The target is the urease gamma subunit from Yersinia frederiksenii: MQLTPREVEKLMIYTLSDVAFKRKARGLKLNYPEAVSIITVTAMEGARDGKSVEDVMKEASKVLTKDDVMDGVADLIPNVQVEAIFTDGSRLVTVHDPIK

The starting design is a 93-residue minibinder: GKTVTLNLSDGEKKTVDIAGYTVTSYKDDDDVILVFMKNGSEKYAALIDVEDAKDPDVKITFEYRDSSGTKKTLRLIFYYNGEEVYDVEIIIN

A model of the two together, with the target as the first chain:
């Protein structure tokens, strides 16, 4: 079995988000890749759950605050773009300034 | 390039037609959500937090540009009280 580069990236993002969620639950401040993975997976899973694109974007924009991440991480993420698969097809979802 | 301008109050949804898309724009507090529809399907969506626009109203100017026919971009300029507060470019192909 051979995965495409996109499929490998998606698998890595899901794996990292599992670790990141556990760290967040323990009260640890998240680093850059951990923060991006949580935002990305929140969007992808919301679409998979059948939520509207509006609900998915709102949830992804609220899943992390500045208090959840290490100093400076929020400034490193001016936006997150996710190709999310909704029930009627995929679309590119962009969340600008996702960590407040 | 074509330019279309709309004004959004908090909780309003307004629709503009530009670049072959029907774009529904919705303002919820500091968030502006845009959904791009073509041929009855949602193709793109964006959420932009306009933090400096604390009034209930925001003005959005849509500026369409088709550079060389291989890259299509939509520039969004956000104004608060006549002042530009945000400028975002979206590649829409």
């Amino acid at each position: 079995m051979q995965l495409t580069p996109r499929e490998v990236e998606k698998l890595m993002i899901y794996t990292l988000s599992d670790v990141a969620f556990k760290r967040k639950a323990r009260g640890l401040k998240l680093n850059y890749p951990e923060a991006v993975s949580i935002i990305t997976v929140t969007a992808m899973e919301g679409a998979r759950d059948g939520k509207s694109v509006e609900d998915v974007m709102k949830e992804a924009s609220k899943v992390l605050t500045k208090d959840d991440v290490m100093d400076g991480v929020a400034d490193l993420i001016p936006n997150v773009q996710v190709e999310a698969i909704f029930t009627d097809g995929s679309r590119l979802v962009t969340v600008h300034d996702p960590i407040k | 390039g074509k330019t279309v301008t709309l004004n959004l109050s908090d909780g309003e949804k307004k629709t503009v037609d530009i670049a072959g898309y029907t774009v529904t724009s919705y303002k919820d507090d500091d968030d502006v959500i845009l959904v791009f529809m073509k041929n009855g399907s949602e193709k793109y969506a964006a959420l932009i937090d306009v933090e400096d626009a604390k009034d209930p109203d925001v003005k959005i100017t849509f500026e369409y540009r088709d550079s060389s026919g291989t890259k299509k971009t939509l520039r969004l300029i956000f104004y608060y009280n006549g002042e530009e507060v945000y400028d975002v470019e979206i590649i829409i192909n």

The site on the target combines a helix, carrying Val53, Glu54, Met57, Lys58 and Lys62, with a strand running from Ser90 to His96. Gln81 lies on another strand, and nearby loops supply the charged Asp88, Asp97 and Lys100.

All structures and binding outcomes here are computed, and none has been measured. Each variant mutates the binder and is compared with the parent sequence, meaning the best design so far. The starting design cannot be placed on the target with confidence.

## Variant 1: Y44F

Y44F removes a hydroxyl from the binder's fifth strand, and computed binding goes down. Neither version has a reliable pose, so there are no contacts to explain the drop.

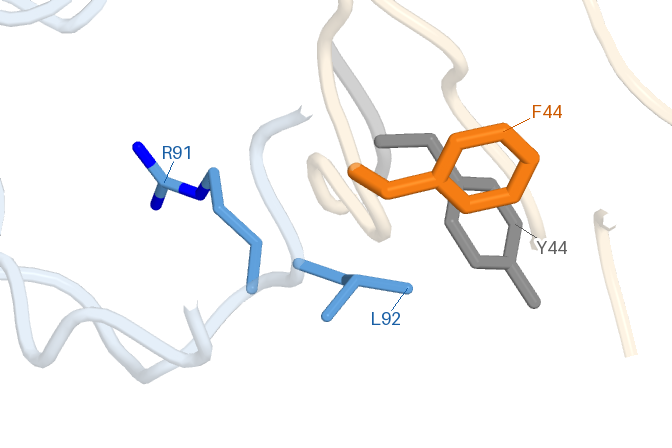
Y44F near target Arg91 and Leu92, with the old side chain in gray, the new one in orange and target residues in blue. Dashes in these pictures mark polar contacts in a single prediction; the discussion ignores those that don't recur across predictions.

## Variant 2: I33V and A45S

With I33V in the fourth strand and A45S in the fifth, predicted affinity decreases. One mutation trims a hydrophobic side chain and the other adds a hydroxyl, but the complex remains too uncertain to say why the pair does worse.

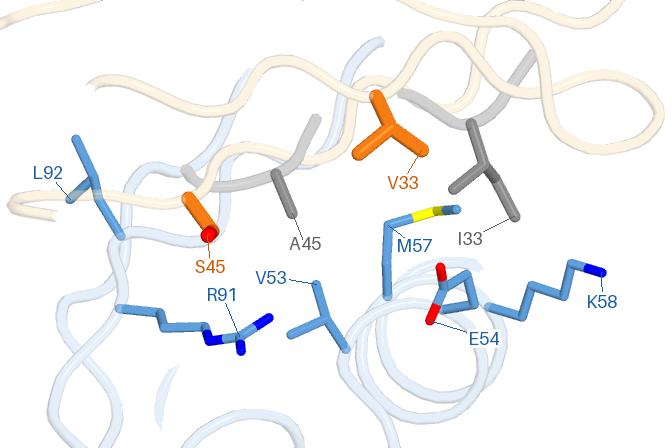
I33V and A45S with target Val53, Glu54, Met57, Lys58, Arg91 and Leu92.

## Variant 3: E42S and G69A

Combining E42S in the fifth strand with G69A in the seventh leaves computed binding about the same. Removing a negative charge and a flexible glycine still produces no trustworthy pose, and the parent sequence stays.

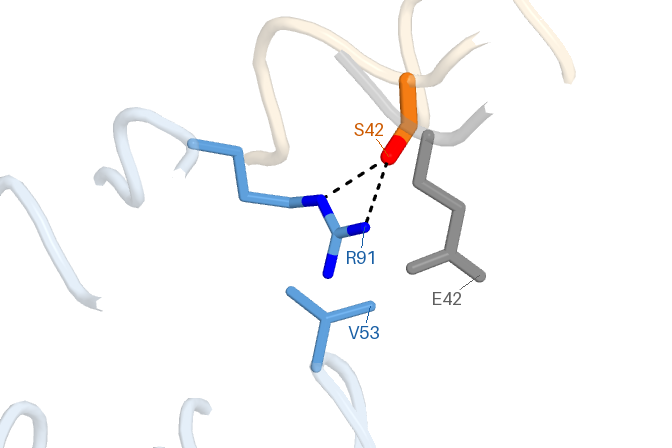
E42S beside target Val53 and Arg91.

## Variant 4: Y26S

Y26S swaps an aromatic ring in the third strand for a small polar side chain, and predicted affinity holds roughly steady. With the binder's placement unresolved, this says little about the ring's role. The mutation is not kept.

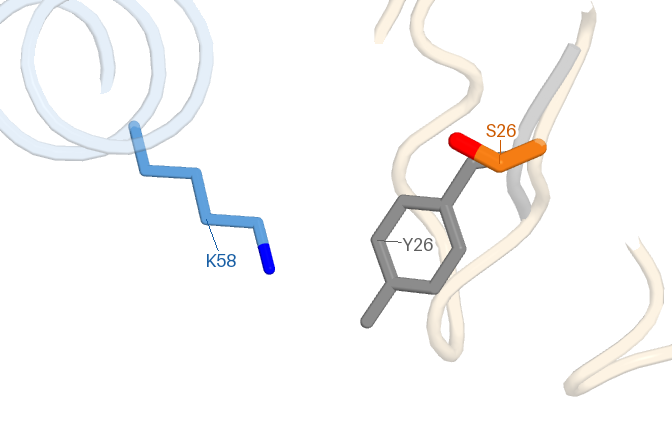
Y26S with target Lys58.

## Variant 5: G11K

G11K puts a lysine in a binder loop, and computed binding goes up. The binder now has a credible pose, although Lys11 makes no consistent contact with the target. The effect may be indirect, perhaps through loop flexibility or overall charge. This variant becomes the parent sequence.

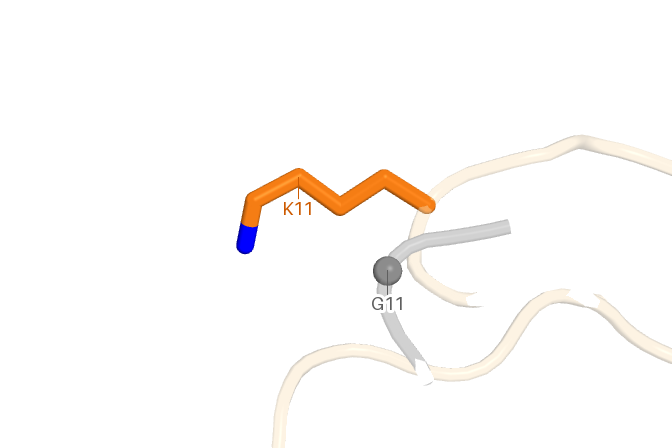
G11K, with no target residue close enough to draw.

## Variant 6: K71N

Predicted affinity decreases with K71N, in the seventh strand. Neither side chain steadily touches the target, but contacts change elsewhere. Binder Ile33 moves from target Glu54 to Met57, and binder Glu89 gains a backbone hydrogen bond to target Gln81. Meanwhile, binder Asp28 leaves target Lys58, and binder Asp49 approaches target Asp97. Repulsion between those last two acids may contribute to the decline.

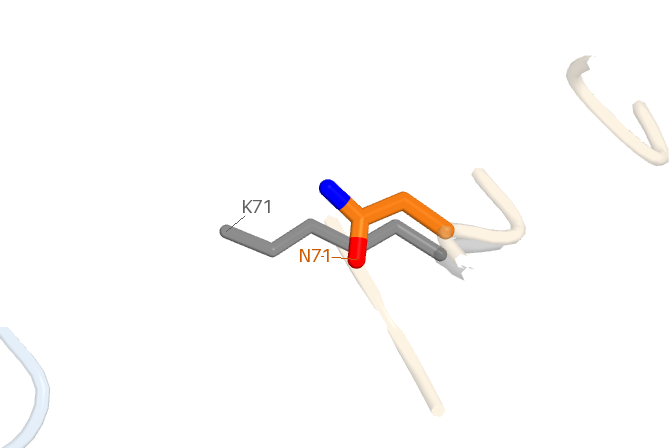
K71N, with the old binder laid onto the new pose and no target residue near enough to show.

## Variant 7: Y26F and A46L

Y26F in the third strand and A46L in the fifth together send computed binding sharply down. In the parent sequence, Tyr26 rests against target Glu54, while Ala46 just grazes target Met57 and Thr94. The variant loses its reliable pose. Leucine may be too bulky for the space alanine occupies, though the missing tyrosine hydroxyl could also matter.

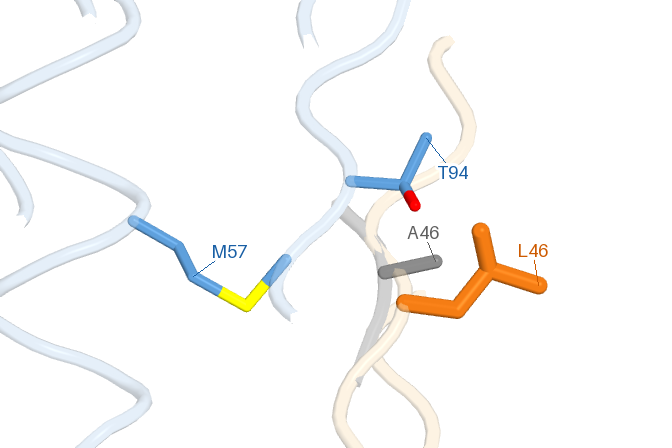
A46L next to target Met57 and Thr94.

## Variant 8: E42Y and Y44F

E42Y and Y44F both alter the fifth strand, and predicted affinity increases. Binder Glu42 lay against target Arg91 and formed a salt bridge with it. Tyr42 keeps the packing, trades the bridge for a backbone hydrogen bond and also reaches target Val53. Phe44 sits against target Leu92, as the tyrosine did. In the binder's sixth strand, Ile60 gains contact with target Thr94, and Phe62 with target Gln81.

Broader packing plausibly explains the gain. Y44F alone was unfavorable in the starting design, so either its effect depends on context or its partner outweighs it. Both mutations carry forward.

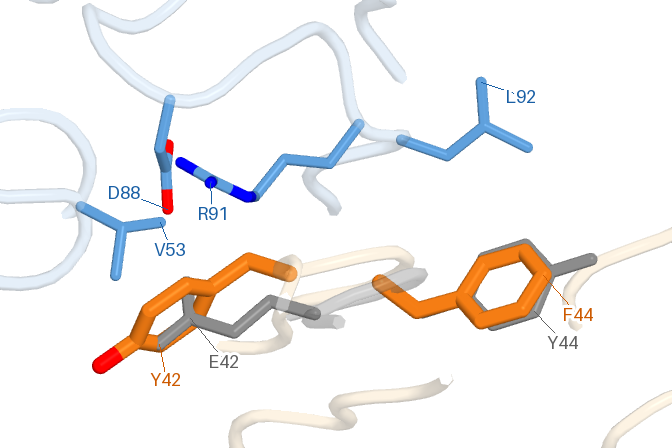
E42Y and Y44F with target Val53, Asp88, Arg91 and Leu92.

## Variant 9: D52Y and I60Q

With D52Y in the binder's first helix and I60Q in its sixth strand, predicted affinity decreases steeply. Asp52 had touched target His96 and paired with target Lys100, despite the like charge of target Asp97 nearby. Ile60 had leaned on target Thr94. Removing a salt bridge while making a hydrophobic contact polar could explain why the binder can no longer be placed confidently.

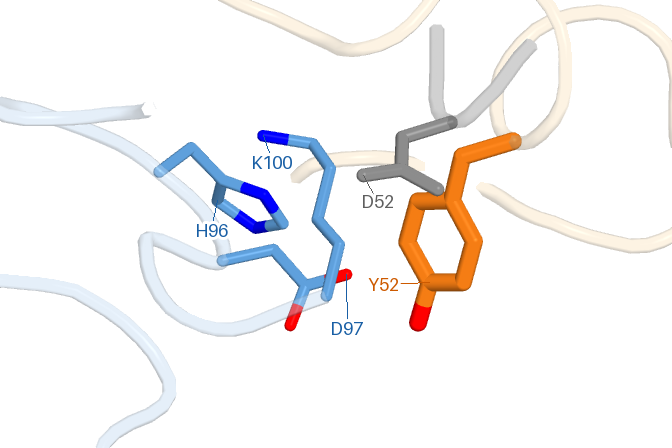
D52Y among target His96, Asp97 and Lys100.

## Variant 10: A46V and F62Y

A46V and F62Y enlarge side chains in the fifth and sixth strands, and computed binding goes far down. Binder Phe62 had nestled against target Gln81, Leu92 and Thr94, where an added hydroxyl may fit poorly. Valine at binder position 46 might also crowd target Met57 and Thr94. No dependable pose remains to distinguish these explanations.

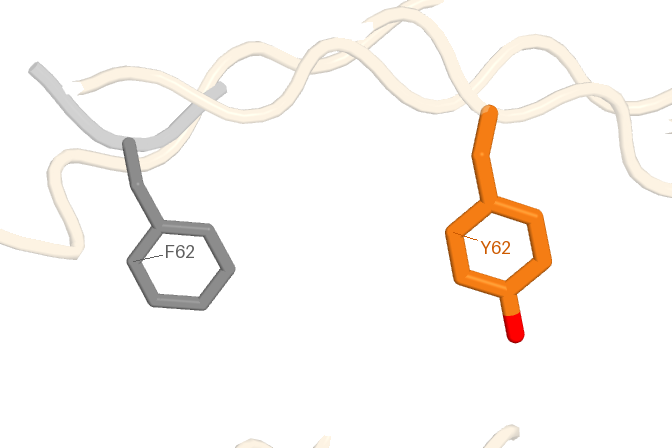
F62Y, with the old binder overlaid on the new pose and no target residue within drawing range.

## Variant 11: V32A and Y42E

V32A shortens a side chain in the fourth strand, Y42E restores the original glutamate in the fifth, and computed binding goes up. Binder position 32 has no stable target contact before or after, and position 42 gives up its contacts with target Val53 and Arg91.

The gains appear along the binder's fourth strand. Ile33 leaves target Glu54, while Leu34 settles against target Glu54 and Met57, and Phe36 against target Val53. A better fit to the target helix may be responsible, though neither mutation can be credited alone. Both enter the parent sequence.

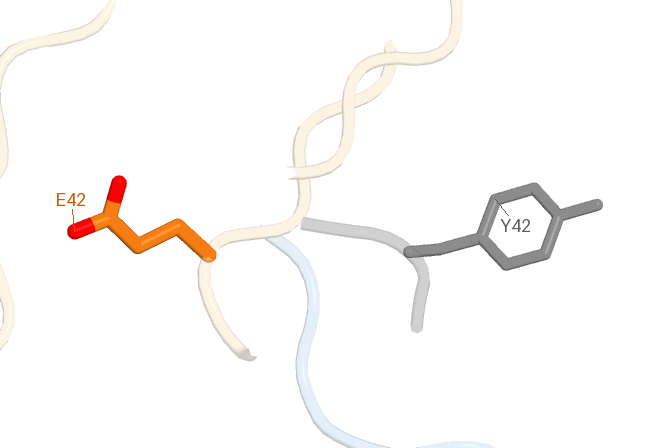
Y42E, with the old binder superimposed on the new pose and no target residue close enough to appear.

## Variant 12: F36E and A45S

Predicted affinity is essentially unchanged by F36E in the fourth strand and A45S in the fifth. Glu36 still touches target Val53 but loses Met57. Ser45 keeps the backbone hydrogen bonds to target Leu92 and Thr94 but loses alanine's packing against Met57 and Arg91.

New contacts may compensate, including binder Tyr26 with target Glu54 and binder Phe62 with target Val93. Binder Lys43 also escapes the like charge of target Arg91. The parent sequence is retained.

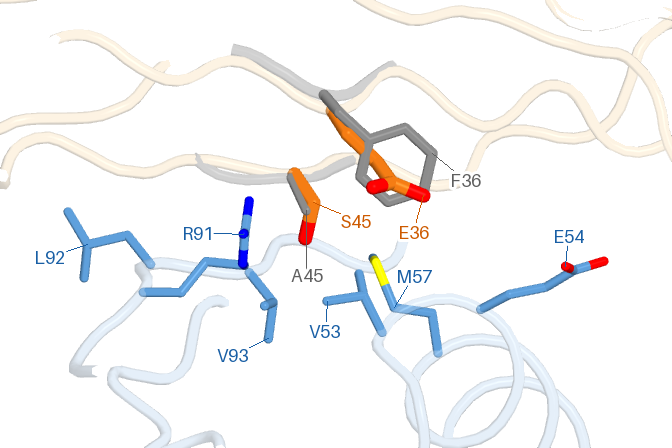
F36E and A45S with target Val53, Glu54, Met57, Arg91, Leu92 and Val93.

## Variant 13: Y26R and I60L

Y26R in the third strand joins I60L in the sixth, and computed binding goes down. Arg26 forms a salt bridge with target Glu54, which the tyrosine only brushed, but Leu60 loses isoleucine's contact with target Thr94. The pose shifts, adding a bridge from binder Asp31 to target Lys58 while costing binder Leu34 and Phe36 contacts on the target helix. The new charge pairs apparently do not repay the lost packing.

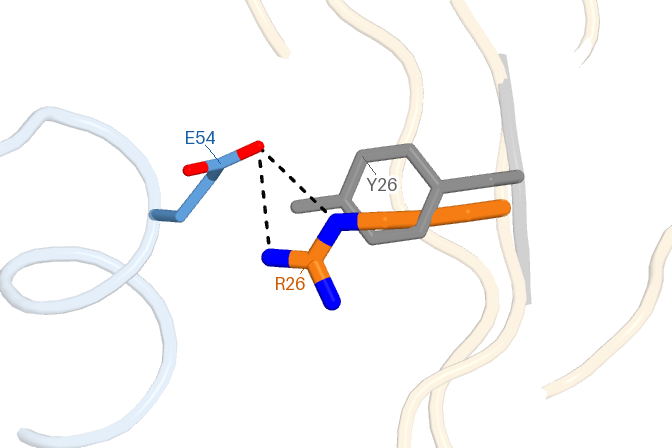
Y26R beside target Glu54.

## Variant 14: F36L and F44Y

Pairing F36L in the fourth strand with F44Y in the fifth brings a large decrease in predicted affinity. Phe36 had covered target Val53 and Met57, and Phe44 target Leu92; now the pose is uncertain. Since the ring at binder position 36 was dispensable in variant 12, the hydroxyl at 44 is a reasonable suspect. However, the starting design preferred tyrosine there, and this pair isolates neither mutation.

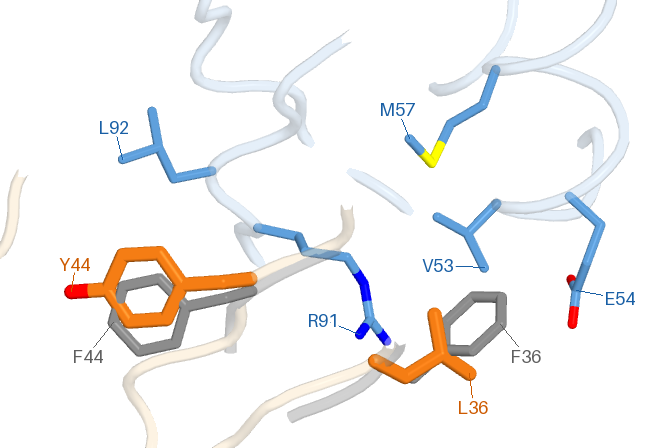
F36L and F44Y with target Val53, Glu54, Met57, Arg91 and Leu92.

## Variant 15: T61H and F62L

T61H and F62L change neighbors in the sixth strand, and computed binding goes down substantially. Thr61 had made a backbone hydrogen bond to target Gln81, and Phe62 had contacted target Gln81, Leu92 and Thr94. Neither replacement holds a steady contact. Losing this patch probably outweighs the contacts gained elsewhere with target His96 and Lys100.

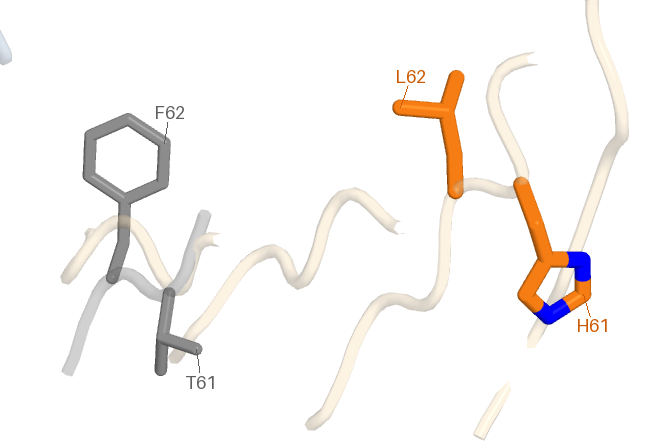
T61H and F62L, with the old binder laid over the new pose and no target residue near enough to draw.

## What this target wants from a binder

The best design is variant 11, which differs from the start by G11K, V32A and Y44F: GKTVTLNLSDKEKKTVDIAGYTVTSYKDDDDAILVFMKNGSEKFAALIDVEDAKDPDVKITFEYRDSSGTKKTLRLIFYYNGEEVYDVEIIIN

Its predicted affinity is far higher than the starting design's, and its interface is modelled with moderate confidence.

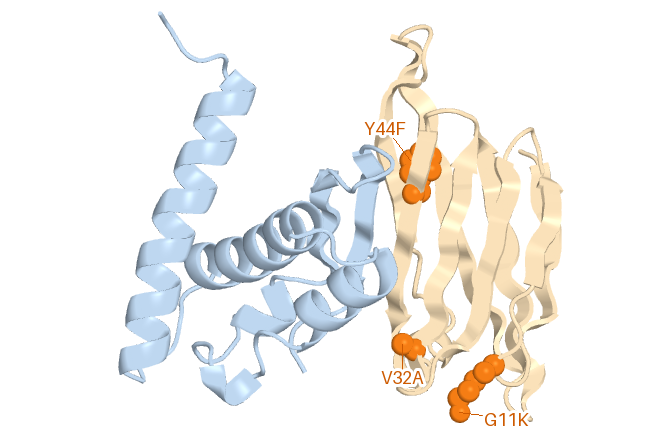
The final complex, with the target in pale blue, the binder in pale orange and side chains that differ from the start as orange spheres.

The predictions favor a binder strand that pairs with the target's strand. Binder Lys43, Ala45 and Leu47 supply backbone hydrogen bonds along target Leu92, Thr94 and His96. Hydrophobic side chains surround this pairing: binder Leu34, Phe36 and Leu47 cover the target helix around Met57, while binder Phe44, Ile60 and Phe62 cover target Leu92 and Thr94. Binder Ile48 and Val58 meet target His96.

Complementary charges line the edges. Binder Asp28 and Asp30 pair with target Lys58 and Lys62, binder Asp49 and Asp52 with target Lys100, and binder Lys43 with target Asp88.

In this binder, the predictions favor keeping Lys11 in the loop, a small alanine at 46, isoleucine at 60 and phenylalanine at 62, although the evidence for the last three comes from paired mutations. They argue against adding bulk at 46, disturbing the sixth strand's contacts or trading hydrophobic packing for extra salt bridges.